Biochemist: The target is a DUF3850 domain-containing protein from Ravarandavirus, possibly just one domain of it, and the design is a 69-residue minibinder.

Target: MSDSYNKALQDVDLRMSVTHDLKVDPYYFGLVATKKKPFEVRNNDRNFKVGDYILLREFDRSTKKYTGQQLAKIRITYVLEDYPALVEGYVVLGLDLSGMAYSREPDRSDLPVRVDPV

Starting design: MKIEELIEYLNEILDSIPEDGGFLRDLLMVSIDVFELQIEDGVDISEERKEKFLKVIKAALEEYKEENQ

How does the design sit?

Structural biologist: Mainly along its second helix. The binder's M29, V30, V34 and L37 cover target strand residues, including F39, V41, Y90 and V92, while its Q38 and third helix meet the target loop from Y83 to V87. All structures and rankings here are predictions, with no measured affinities behind them. Each trial is compared with the baseline, the best design so far.

Biochemist: What does V34->Q do in the first trial?

Structural biologist: It ranks far lower. The binder's V34 packs against target V41, A85 and L86, and with glutamine there is no reliable pose. A longer, polar side chain may be hard to accommodate among the present neighbors.

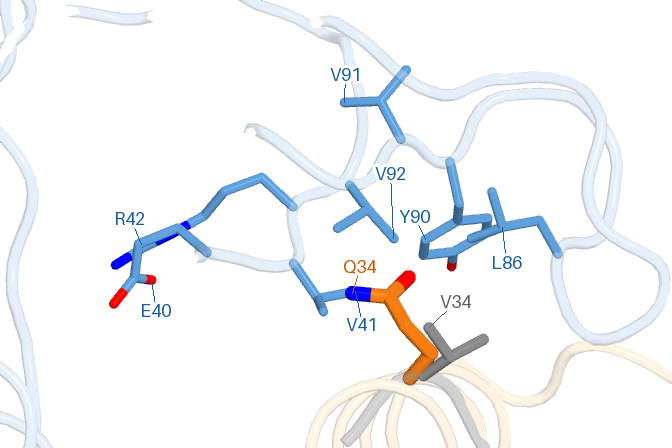
V34->Q laid onto the earlier pose near target V41, L86 and Y90, with the old side chain gray, the new one orange and target residues blue. In every panel, a dashed line is a polar contact in that particular model; a bond that most other predictions lack is treated as absent in the text.

Biochemist: And F53->K, on the third helix?

Structural biologist: That also ranks much lower. The phenylalanine rests on target Y83 and A85, whereas the lysine variant finds no convincing placement. A flexible, charged chain is probably a poor substitute for the ring.

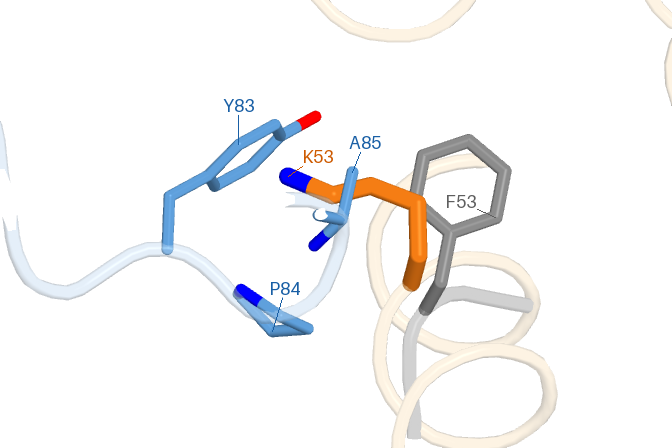
F53->K laid onto the earlier pose beside target Y83, P84 and A85.

Biochemist: What about Q38->L?

Structural biologist: The design ranks far lower. Its Q38 hydrogen-bonds to the backbone of target A85 and V87 and packs against L86, V87 and Y90. Leucine's side chain cannot make those bonds, which may be why the pose becomes uncertain.

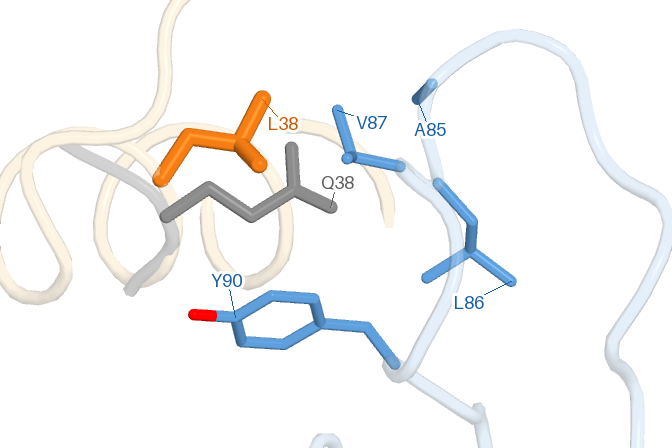
Q38->L laid onto the earlier pose beside target A85, L86, V87 and Y90.

Biochemist: How does S31->A fare?

Structural biologist: It ranks well below the baseline, with no dependable pose. The replacement removes the hydroxyl that hydrogen-bonds to target Y83, so that bond may help position this version of the helix.

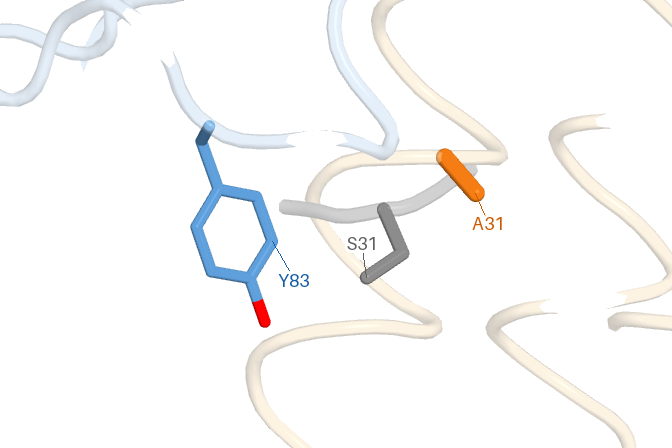
S31->A beside target Y83.

Biochemist: Suppose D33->E and Q38->A come together.

Structural biologist: The pair ranks far lower. The binder's D33 forms a salt bridge with target K37 and touches F39. Glutamate keeps the charge, while alanine gives up Q38's backbone bonds. The resulting placement is unclear, and this trial alone cannot separate the two effects.

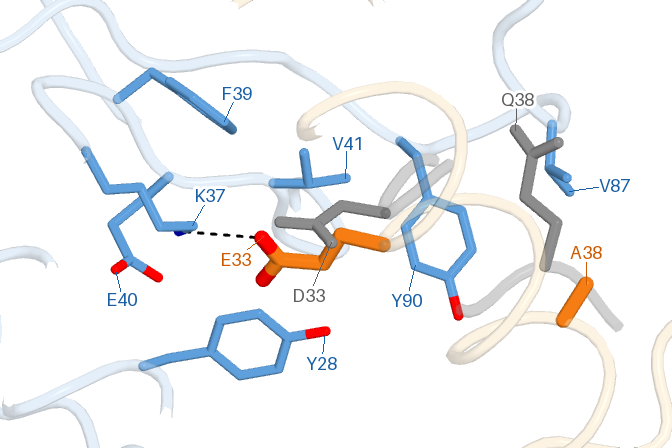
D33->E and Q38->A with target K37, F39, V87 and Y90.

Biochemist: And D33->Q with Q38->L?

Structural biologist: Again the design ranks much lower and lacks a settled pose. It loses both the charge facing target K37 and the amide facing the loop. Q38->L is damaging by itself, so we learn little about D33->Q.

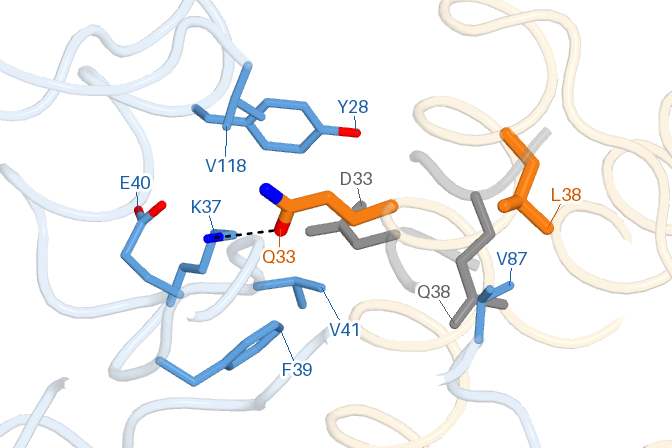
D33->Q and Q38->L with target K37, F39 and V87.

Biochemist: What happens with V43->I and F53->Y?

Structural biologist: Together they rank far lower. The binder's loop residue V43 lies against target V87 and Y90, and its F53 against Y83 and A85. Both side chains grow slightly, so crowding is conceivable, but with no trustworthy pose I cannot blame either.

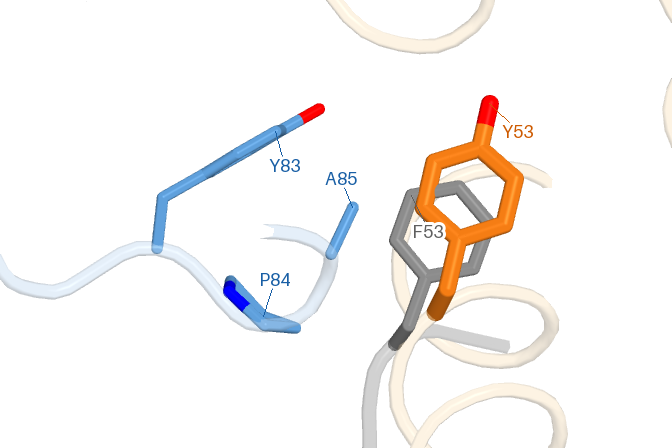
The F53->Y replacement from this pair, beside target Y83, P84 and A85.

Biochemist: What about D33->E alone?

Structural biologist: It ranks higher and becomes the baseline. Glutamate keeps the salt bridge with target K37 and trades contact with F39 for packing against Y28 and V41. The extra reach seems to outweigh a nearby like charge, target E40, and the loss of binder Q38's contact with target L86. This also points to Q38->A as the problem in the earlier pair.

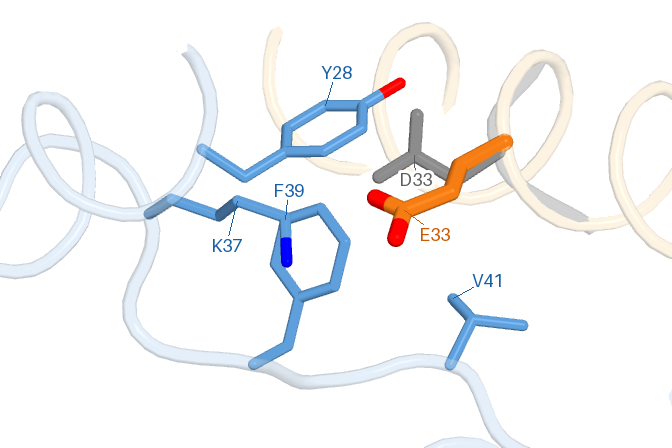
D33->E among target Y28, K37, F39 and V41.

Biochemist: With E33 carried forward, how does Q38->I do?

Structural biologist: It ranks far lower, and no clear pose emerges. Isoleucine could plausibly pack on target V87 and Y90, but nothing replaces glutamine's hydrogen bonds to the backbone of A85 and V87.

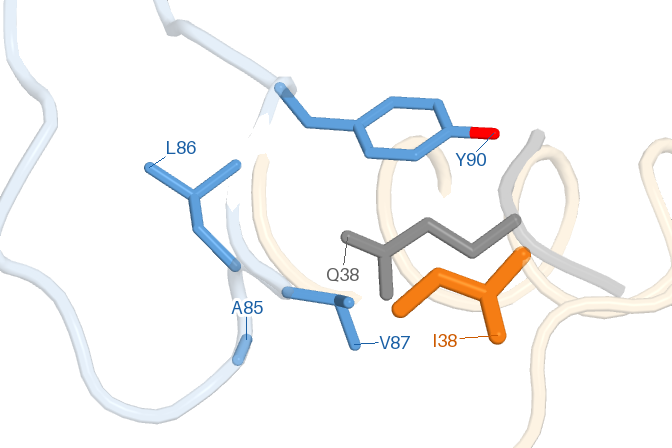
Q38->I laid onto the earlier pose beside target A85, L86, V87 and Y90.

Biochemist: And R49->Q?

Structural biologist: That ranks much lower. From the third helix, arginine hydrogen-bonds to the backbone of target P84 and L86 and packs against P84 and V87. Glutamine still bonds to that backbone, adding A85, but loses the packing. Arginine's length or charge therefore seems to matter beyond hydrogen bonding.

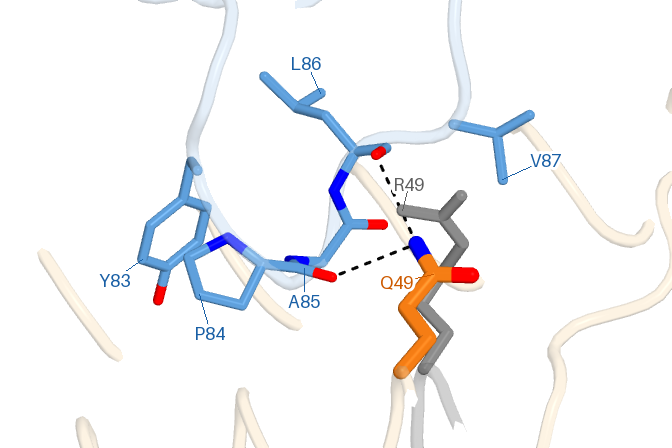
R49->Q beside the target loop from Y83 to V87.

Biochemist: What does D26->F do?

Structural biologist: The variant ranks higher, so F26 joins E33 in the baseline. Aspartate only grazes target F39, whereas phenylalanine packs against it. An aromatic ring likely suits that nonpolar surface better than a carboxylate does.

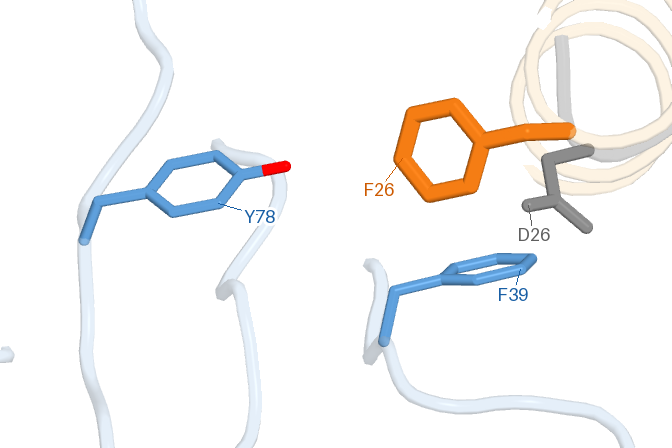
D26->F near target F39 and Y78.

Biochemist: How does V34->Q fare on this baseline?

Structural biologist: Once more it ranks far lower. Valine's packing on target V41, A85 and L86 gives way to an uncertain pose. The binder's F26 and E33 are not enough to make glutamine fit here.

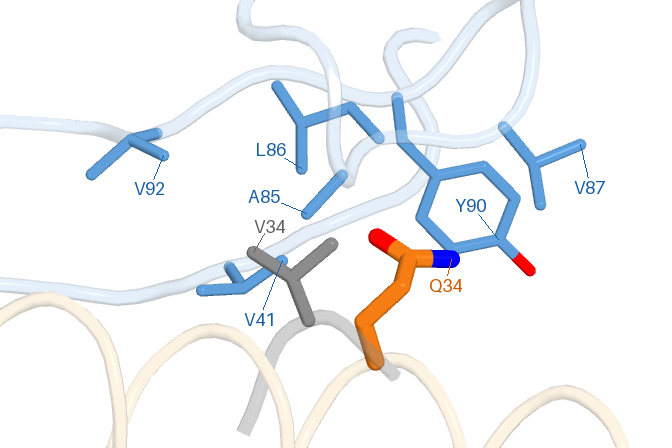
V34->Q among target V41, A85, L86, V87, Y90 and V92.

Biochemist: And L37->D?

Structural biologist: It ranks far below the baseline. The binder's leucine packs against target V41, R42 and Y90, but aspartate merely brushes V41. A short, charged group apparently cannot fill that space, even with an arginine nearby.

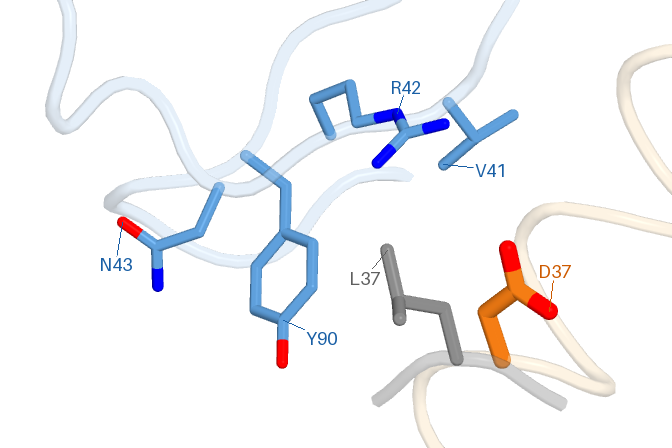
L37->D near target V41, R42, N43 and Y90.

Biochemist: What about F35->W?

Structural biologist: The ranking is essentially unchanged, and F35 stays. Either ring touches target A85, so tryptophan's extra bulk finds no new partner.

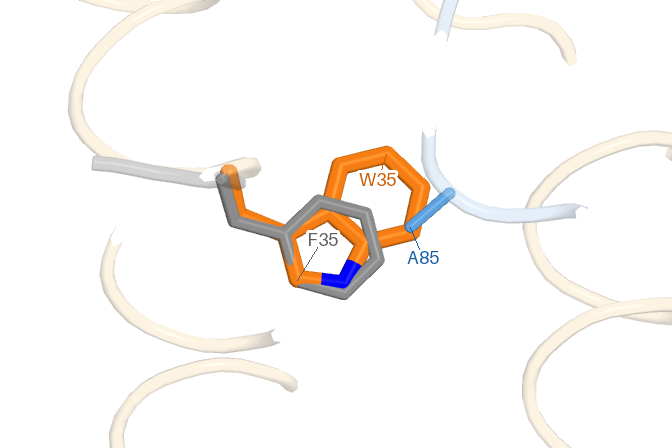
F35->W beside target A85.

Biochemist: How does R49->A turn out?

Structural biologist: It ranks much lower, without a credible pose. Alanine can reproduce neither arginine's bonds to the backbone of target P84 and L86 nor its long packing surface. As with glutamine, a shorter, neutral residue seems inadequate.

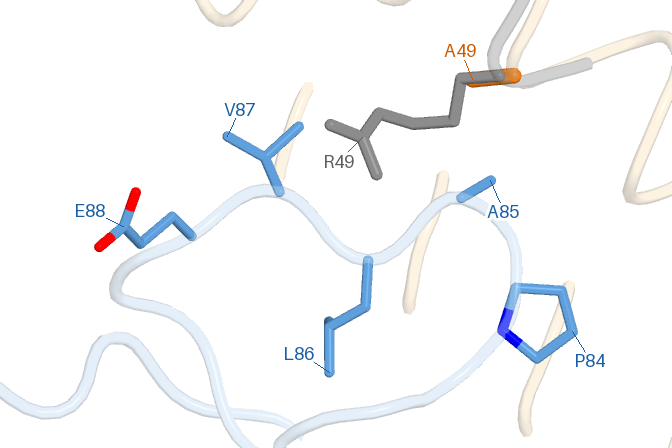
R49->A beside the target stretch from P84 to E88.

Biochemist: And E19->H, in a binder loop?

Structural biologist: It ranks about level with the baseline, which keeps E19. Glutamate scarcely reaches target K36 and histidine makes no lasting contact, so the position looks peripheral.

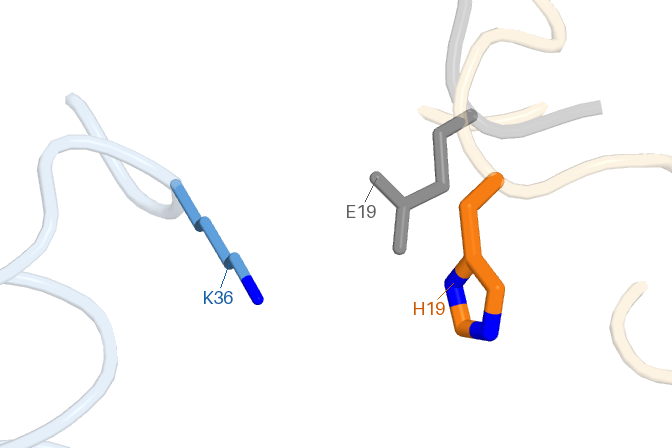
E19->H near target K36.

Biochemist: What if V34->Q and Q38->I are combined?

Structural biologist: The combination ranks higher, and both replacements are kept, although each ranks far lower alone. The binder's Q34 now hydrogen-bonds to the backbone of target A85 and V87, as Q38 did, and packs on L86, V87 and Y90. Its I38 retains the packing on V87 and Y90. In effect, the amide moves one helical turn. My inference is that Q38->I alone leaves those backbone groups without a partner, while V34->Q alone sets two glutamines competing for them.

Other contacts shift too. The binder's M29 gains target K37, its V30 gains V41, and its D41 hydrogen-bonds to N43. Meanwhile, binder S31 loses target Y83, F35 loses A85, and V43 loses V87, so the serine's bond is dispensable in this arrangement.

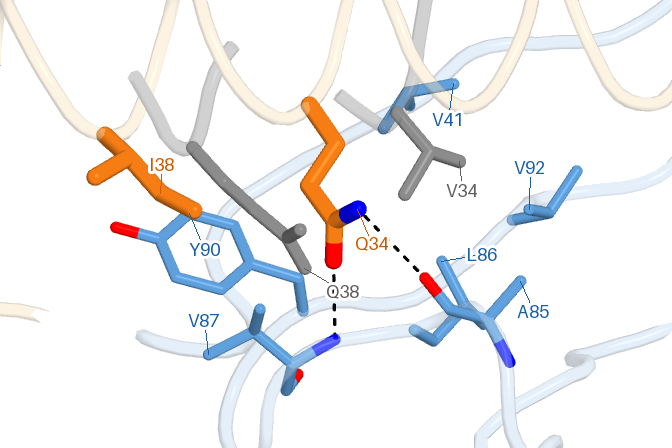
V34->Q and Q38->I among target V41, A85, L86, V87, Y90 and V92.

Biochemist: Which design is best overall?

Structural biologist: That one, carrying D26->F, D33->E, V34->Q and Q38->I. It ranks far higher than the start, and its interface is predicted with confidence.

Final design: MKIEELIEYLNEILDSIPEDGGFLRFLLMVSIEQFELIIEDGVDISEERKEKFLKVIKAALEEYKEENQ

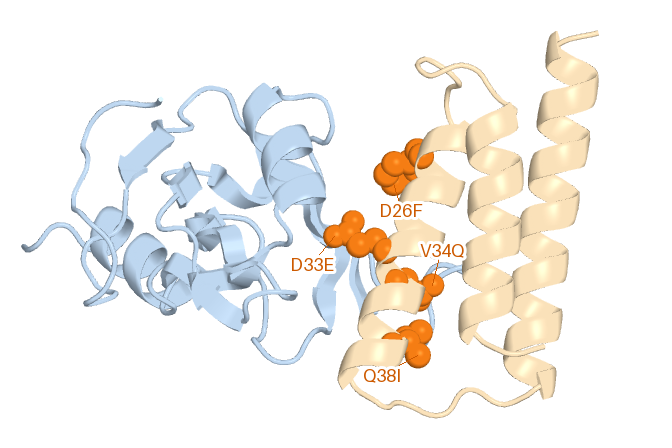
The final complex, with the target pale blue, the binder pale orange and side chains that differ from the start as orange spheres.

Biochemist: So what does this target want from a binder?

Structural biologist: The predictions favor nonpolar cover for its strands: binder F26, M29 and V30 over target F39, and binder L37 against target V41 and Y90. At binder position 33, glutamate is preferred to aspartate, reaching target Y28 and V41 while still pairing with K37. The binder's E40 and D41 add polar contacts with target R61, N43 and Y90, though no trial tests them.

The target loop favors a glutamine bonding to the backbone of A85 and V87, best supplied from binder position 34 with isoleucine at 38. It also favors arginine at binder position 49 and phenylalanine at 53. Extra bulk at 35 and histidine at 19 bring no predicted gain. Avoid aspartate at 37, lysine at 53, short neutral residues at 49, and glutamine at both or neither of 34 and 38. Those two positions are best designed together.